Reshaping a nanobody against a LuxR-type domain

The starting design was a 122-residue nanobody modelled against a helix-turn-helix LuxR-type domain from a Tessaracoccus protein. It sat against a largely helical surface, meeting it with all three CDR loops. Every structure and verdict on binding here was computed, and none was measured.

Target sequence: MGQRLARYPGLVVAPNPVAGGVDGALTRRQREVLQALAEGGTMADVARRLVVSTETVRSTAKAAYKRLGAGDRAGALAIARARGLI

Starting nanobody: QVQLVESGGGSVQAGGSLRLSCAASGSSSSFKFNGWYRQAPGKQRELVAAIDGRNNTYYADFVKGRFTISRDNAKNTVYLQMNSLKPEDTAVYYCKAAEVDSATGEFTDEYWGQGTQVTVSS

A model of the two together, with the target as the first chain:
């Protein structure tokens, strides 16, 4: 979770500067893509919001799915929510 | 009316094993999310393991290969095999079953068991 989670009282998480690293978690880019997907919309919609190609969103999402042990978008987002990553 | 019935908890010595079961009654279909959580006194509930409808699995880092989640869809039952138990695994273990929004991953139709105590003595 990011430092600006004001709607979660008592939860304070310092920014994690890990690029590509994990402590059972996701890279910063993977987390950004999952958070955008969790807000809804297609891969193309997310690509527009993040100013990247649709293929970049898709490949980043797939890598995130694999790290979470999930087989698809719904499963990955469910695991990420259950872990408090998004 | 869906109900989750947990069993298999109890007391064991460190290094021992337990197998938790979570049987779903009142539903003829499997869920897209099944998970085991635990909560120790004074701590937040945390995800231990999860399995989706295609048998993809997730394990928290603290599991370190000691636990295995599995599902028997014919029995609507999810298991957590816990080996090499440590005192820090002492907690109430809860199972969860839920449907999942395909776009957002939000849990819908959530059900929780009442919890089963696992106590690991040194």

Numbering runs sequentially along each chain, without an antibody scheme. The nanobody's Phe33, Leu47, Val100 and Phe107 covered a helical stretch of the target comprising Ala74, Ala78, Ile79 and Ala82. CDR2 lay near the target's Ala70, Asp72 and Arg83, while CDR3 reached its Ala38, Arg73 and Arg81. Each variant was compared with the template, meaning the best design so far. All replacements were in the nanobody, and the contact partners named for them belong to the target.

The first variant changed phenylalanine 33 to tryptophan and serine 102 to leucine. Phe33, in CDR1, rested on Ile79 and Ala82, while Ser102, in CDR3, only grazed Arg73 and Ala74. The pair was predicted to diminish binding. No reliable pose emerged. The larger indole may have crowded the helix, but either replacement could have been responsible.

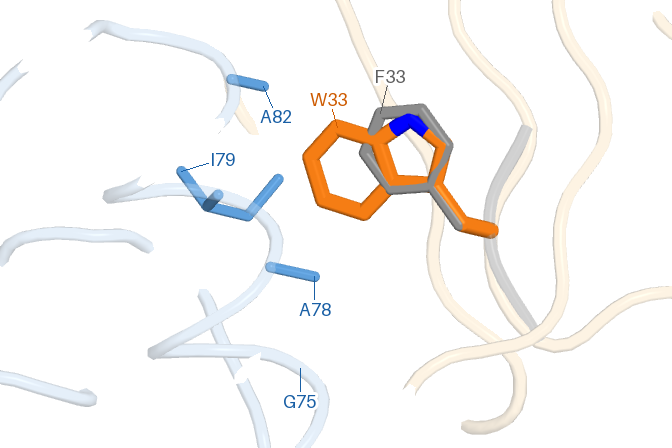
Phenylalanine 33 to tryptophan, overlaid on the template's pose near Ile79 and Ala82, with the old side chain gray, the new one orange and target residues blue. The close-ups each come from a single predicted structure, whose polar contacts are dashed; a bond that most other predictions lack is treated as absent in the text.

Next came tyrosine 58 to aspartate in CDR2, where the ring lay against Ile79 and Arg83 and the residue hydrogen-bonded to that arginine. This was predicted to be strongly deleterious, and the nanobody could not be placed with confidence. Aspartate might seem a natural partner for arginine, but it probably offered too little nonpolar surface to Ile79.

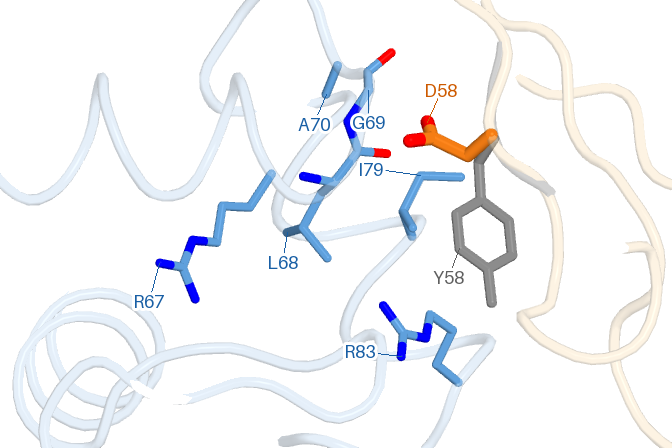
Tyrosine 58 to aspartate, overlaid on the template's pose near Ile79 and Arg83.

Glutamate 106 to arginine reversed the charge of a CDR3 residue that leaned on Arg81. The replacement was predicted to be neutral. The pose shifted, and the new arginine still lay against Arg81 despite their like charges. Contact along a long side chain apparently mattered more here than the charge at its tip.

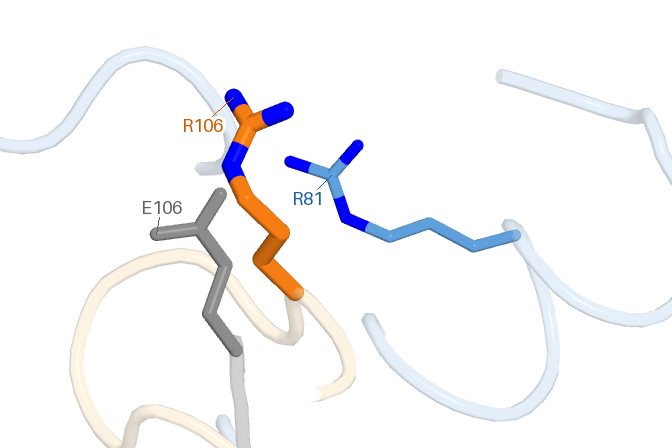
Glutamate 106 to arginine, beside the target's Arg81.

Threonine 104 to asparagine altered a CDR3 residue that nestled against Ala38 and hydrogen-bonded to Arg81 through its backbone. This was expected to hurt badly. With no dependable pose to inspect, one can only infer that threonine's compact, branched shape suited the spot better than a polar amide.

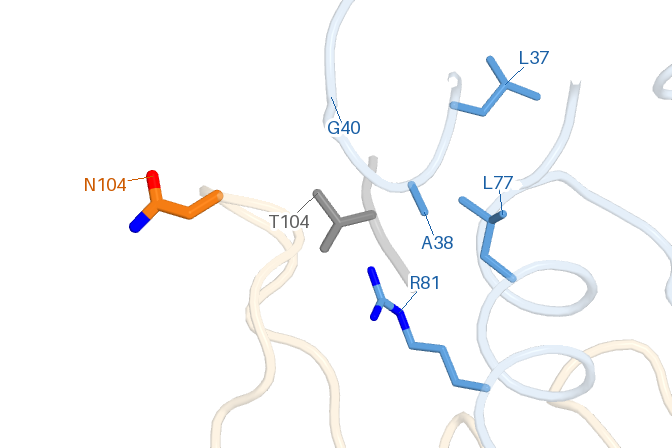
Asparagine in place of threonine 104, overlaid on the template's pose near Ala38 and Arg81.

Another variant took threonine 104 to proline, at the same contact with Ala38 and Arg81. It was computed to be highly unfavorable, and again no convincing complex formed. Proline restricts the backbone and has no amide hydrogen, so it may have distorted this part of the loop.

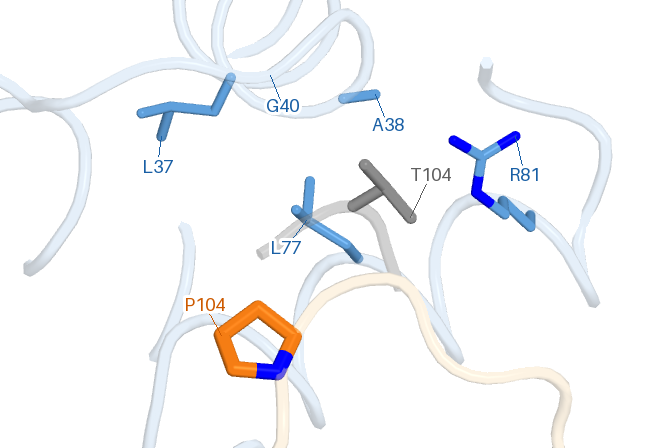
Proline in place of threonine 104, overlaid on the template's pose near Ala38 and Arg81.

Phenylalanine 107 to valine shortened the CDR3 side chain that covered Ala78 and Ala82. It was predicted to destabilize the complex severely, leaving the pose uncertain. Alanines barely project from a helix, so the binder probably had to supply the bulk, and valine likely fell short.

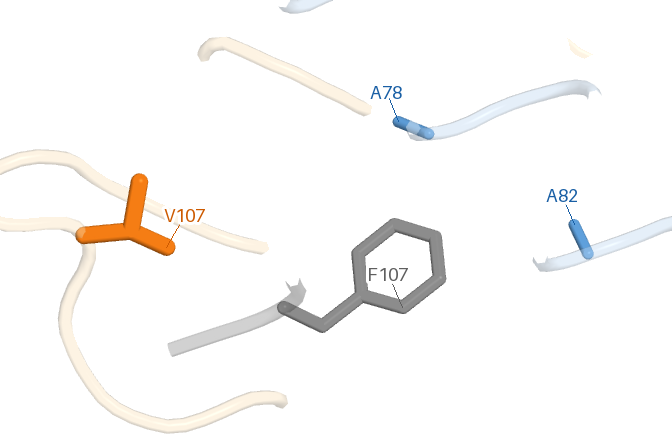
Phenylalanine 107 to valine, overlaid on the template's pose near Ala78 and Ala82.

Tyrosine 58 to phenylalanine removed just the hydroxyl from the residue contacting Ile79 and Arg83. The computed effect was neutral. The ring kept both neighbors but lost the hydrogen bond, and in a shifted pose both it and the nanobody's Asp61 touched the target's Asp23. Taken with the aspartate variant, this suggested that nonpolar contact counted for more than the hydrogen bond.

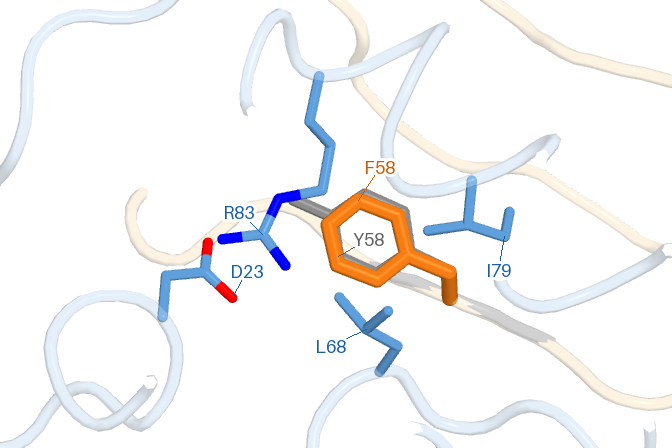
Tyrosine 58 to phenylalanine near Asp23, Ile79 and Arg83, with the old binder overlaid on the new pose.

Alanine 103 to arginine lengthened a CDR3 residue whose backbone hydrogen-bonded to Arg73. This was predicted to boost binding, and the variant became the template. Arg103 kept that bond and added one to the backbone of Gly40. Its longer reach plausibly outweighed the cost of bringing a positive charge near Arg73.

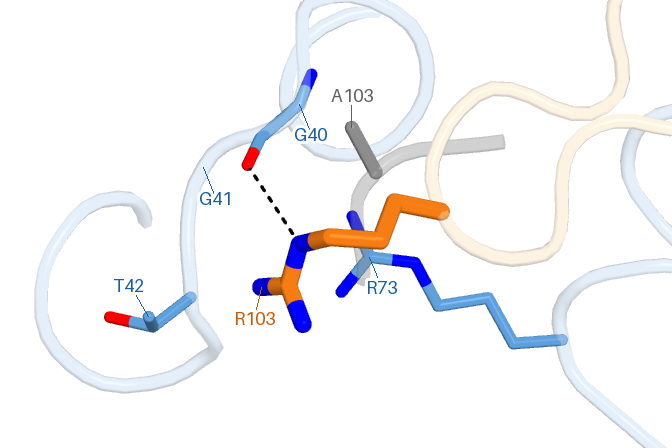
Alanine 103 to arginine, near the target's Gly40 and Arg73.

Asparagine 55 to glycine changed a CDR2 residue with no lasting contact with the target. The prediction was that it would be deleterious. Gly55 made no steady contact either, but the pose moved and the nanobody's Arg103 lost its bond to Gly40. Local contacts did not explain this, though a more flexible loop may have seated the binder differently.

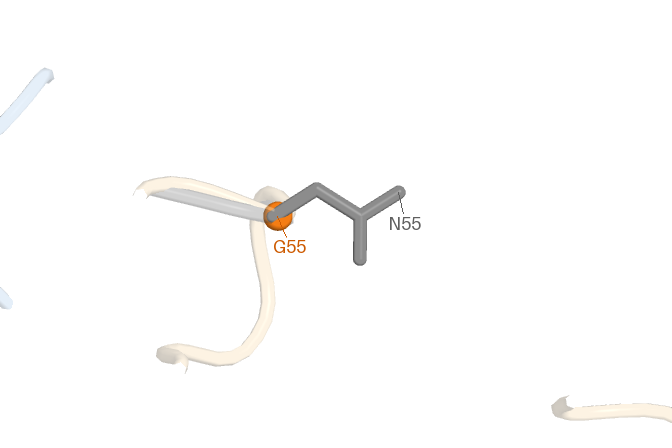
Asparagine 55 to glycine, with the old binder overlaid on the new pose and no target residue close enough to draw.

Aspartate 52 to leucine replaced a CDR2 carboxylate that sat near the similarly charged Asp72. It was predicted to stabilize the complex and was carried forward alongside Arg103. Leu52 settled against Gly75 and Ile79, probably exchanging repulsion for hydrophobic contact. The pose also shifted: the nanobody's Arg54 lost a salt bridge to Asp72, its Thr57 met Ala14, and its Gly65 and Thr68 gained hydrogen bonds to Asn16.

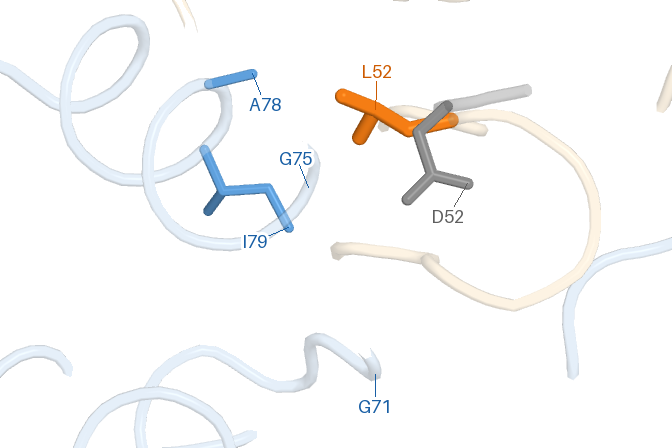
Aspartate 52 to leucine, near the target's Gly75 and Ile79.

The following variant combined asparagine 34 to leucine with valine 100 to isoleucine. Asn34, in CDR1, had no steady partner, while Val100, in CDR3, lay on Ala74 and Ala78. Together they were predicted to be neutral. Leu34 found no partner, Ile100 touched the same alanines, and the nanobody's Ser70 lost contact with Val13. The extra methylene seemed to find nothing new to cover.

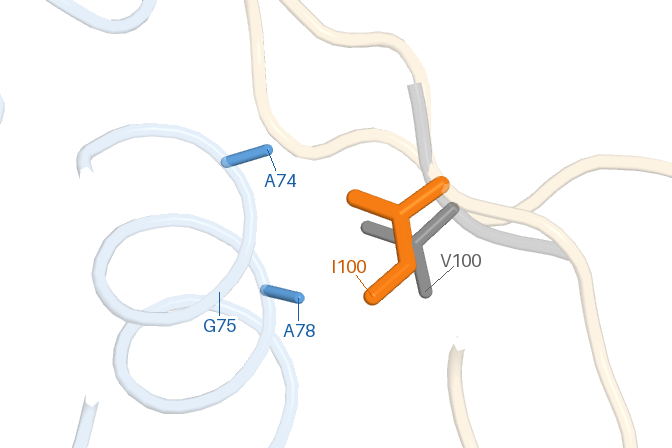
Valine 100 to isoleucine, beside the target's Ala74, Gly75 and Ala78.

Valine 100 to isoleucine was then paired with glutamate 106 to arginine, at the contacts with Ala74 and Ala78 and with Arg81, respectively. Predicted binding hardly changed. Both positions kept their partners, although the framework lost hydrogen bonds to the target's Ala14 and Asn16. Those outlying bonds were perhaps worth little.

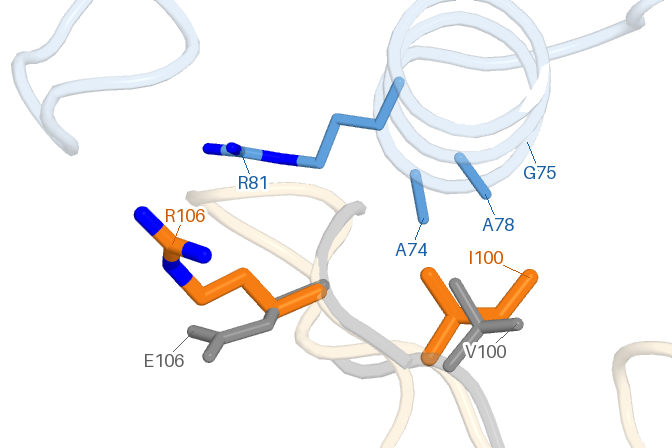
Valine 100 to isoleucine and glutamate 106 to arginine, near Ala74, Ala78 and Arg81.

Threonine 104 to aspartate put a negative charge at the position touching Ala38 and bonded to Arg81. This was computed to be unfavorable. Asp104 retained both contacts but formed no salt bridge. Elsewhere, the nanobody's Tyr58 gained contact with Leu68, while links to the target's Asn16 and Pro17 disappeared. A carboxylate was probably a poor match for the alanine's methyl group.

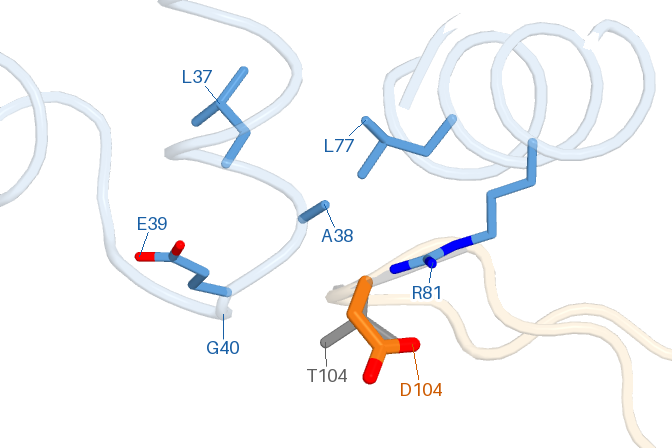
Threonine 104 to aspartate, near the target's Ala38, Glu39 and Arg81.

Glycine 105 to threonine added a side chain where CDR3 skimmed Ala74, Leu77, Ala78 and Arg81. The replacement was predicted to diminish binding sharply, and it gave no trustworthy pose. Glycine's light contacts may have reflected a lack of room, or the loop may have needed a backbone conformation that threonine resists.

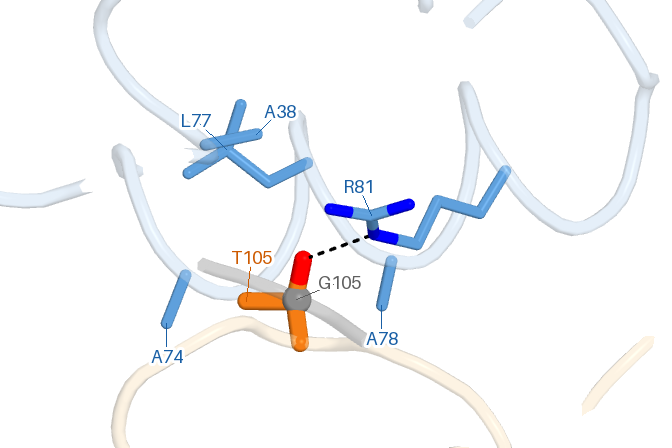
Glycine 105 to threonine, near the target's Ala74, Leu77, Ala78 and Arg81.

Threonine 104 to histidine brought a ring to the site beside Ala38 and Arg81. It was expected to hurt. His104 kept the backbone bond but lay against Glu39 instead of Ala38. The nanobody's Gly105 gained a backbone bond to Arg81, while contacts with the target's Asn16 and Pro17 were lost. All the replacements at 104 were consistent with a site suited to threonine's shape.

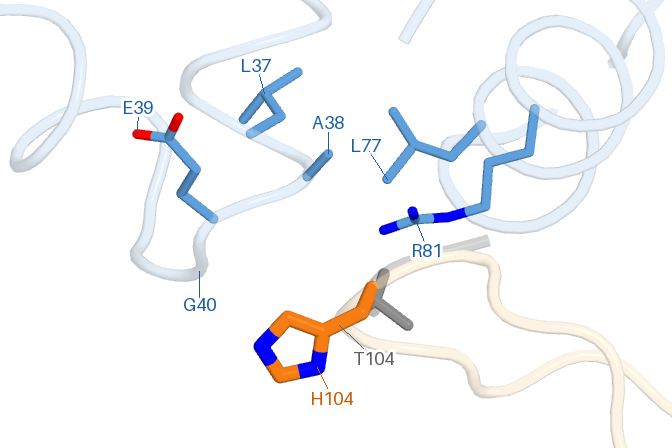
Threonine 104 to histidine, near the target's Ala38, Glu39 and Arg81.

Tyrosine 58 to threonine was tried together with tyrosine 59 to valine. Tyr58 contacted Ile79 and Arg83, while Tyr59 lay along Ala14, Pro15 and Pro17 and bonded to the backbone of Ala14. The pair was predicted to be beneficial and became the template. In a shifted pose, Thr58 kept the Ile79 contact and the hydrogen bond to Arg83, and added a bond to the backbone of Leu68. Val59 bonded to Arg83 through its own backbone, and contacts with Ala14 and Asn16 fell away. Smaller side chains may have let CDR2 sit closer, with threonine retaining nonpolar surface that aspartate lacked, but neither replacement could be credited alone.

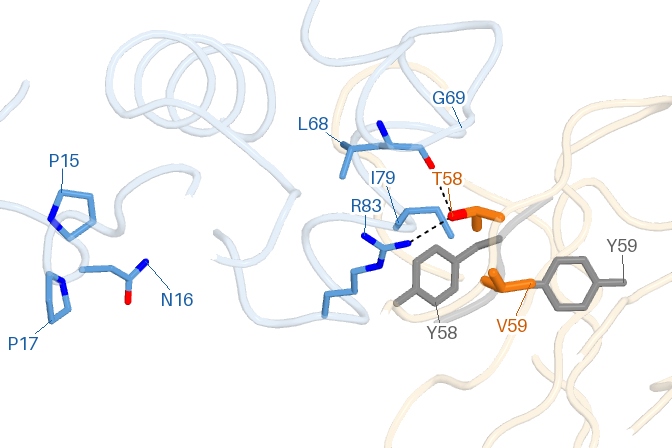
Tyrosine 58 to threonine and tyrosine 59 to valine, near Pro17, Leu68, Ile79 and Arg83.

Aspartate 101 to glutamate extended a CDR3 residue that only brushed Ala74. The effect was computed to be neutral. Glu101 made the same faint contact, so the added length presumably reached nothing useful.

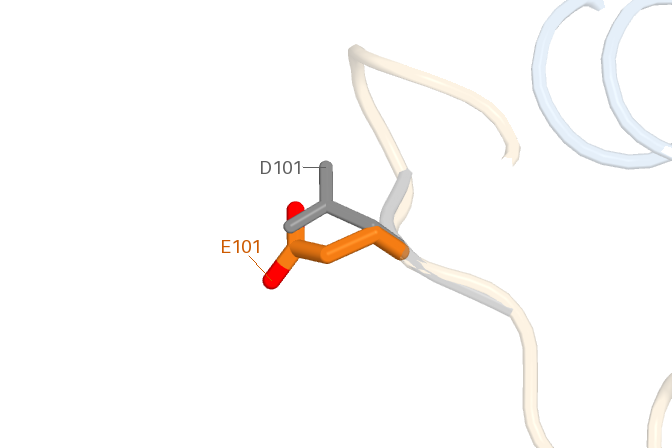
Aspartate 101 to glutamate, with no target residue close enough to draw.

Phenylalanine 107 to valine was tested on this template too, where the ring still covered Ala78 and Ala82. It was predicted to be strongly deleterious, once more without a credible pose. The gains elsewhere apparently could not make up for losing the ring.

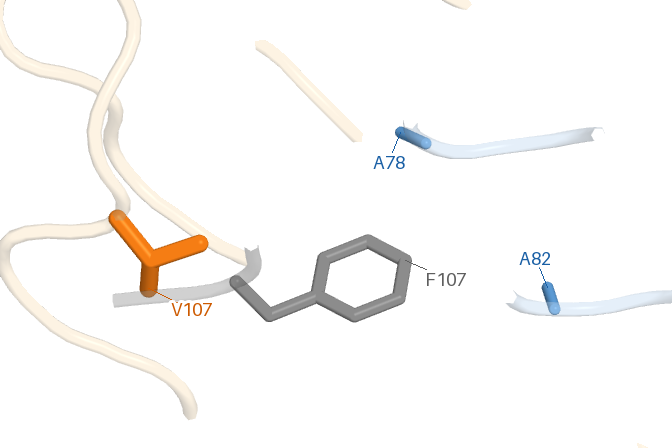
Valine in place of phenylalanine 107, overlaid on the template's pose near Ala78 and Ala82.

The best design overall carried aspartate 52 to leucine, tyrosine 58 to threonine, tyrosine 59 to valine and alanine 103 to arginine. It was predicted to bind far better than the starting design, with a confidently modelled interface. In that model the nanobody's Lys32 formed a salt bridge with Asp72. Its Arg103 kept the backbone bond to Arg73 but no longer showed the bond to Gly40, so the reason for that gain remained tentative.

Final nanobody: QVQLVESGGGSVQAGGSLRLSCAASGSSSSFKFNGWYRQAPGKQRELVAAILGRNNTTVADFVKGRFTISRDNAKNTVYLQMNSLKPEDTAVYYCKAAEVDSRTGEFTDEYWGQGTQVTVSS

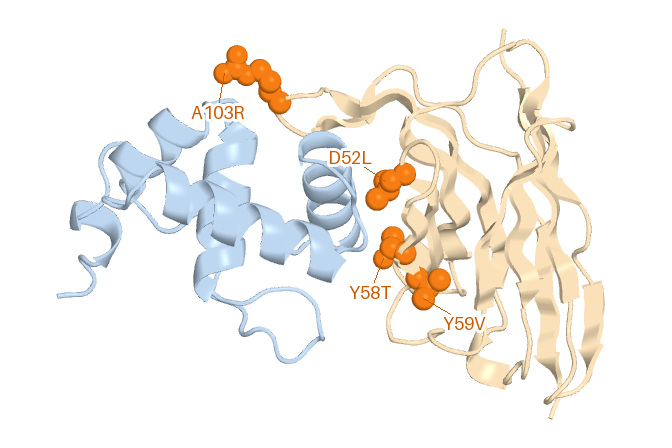
The whole final complex, with the target pale blue, the binder pale orange and side chains that differ from the start as orange spheres.

For this target, the predictions favor nonpolar cover over the helix from Ala74 to Ala82. On the nanobody, that means a large ring at 107, leucine rather than aspartate at 52, and valine or isoleucine at 100, with Phe33 retained against Ile79. Position 58 appears to need some nonpolar surface for Ile79, and it did best as threonine paired with Val59, the two also bonding to the target's Arg83. In CDR3, the predictions favor arginine at 103, threonine at 104 and glycine at 105, in a loop held to the target's Arg73 and Arg81 by backbone hydrogen bonds.

They argue against shrinking Phe107, adding bulk at 105, putting glycine at 55, or replacing Thr104 with asparagine, proline, aspartate or histidine. They also give little reason to chase the target's arginines with acids: aspartate was computed to be unfavorable at both 58 and 104, while position 106 tolerated either charge.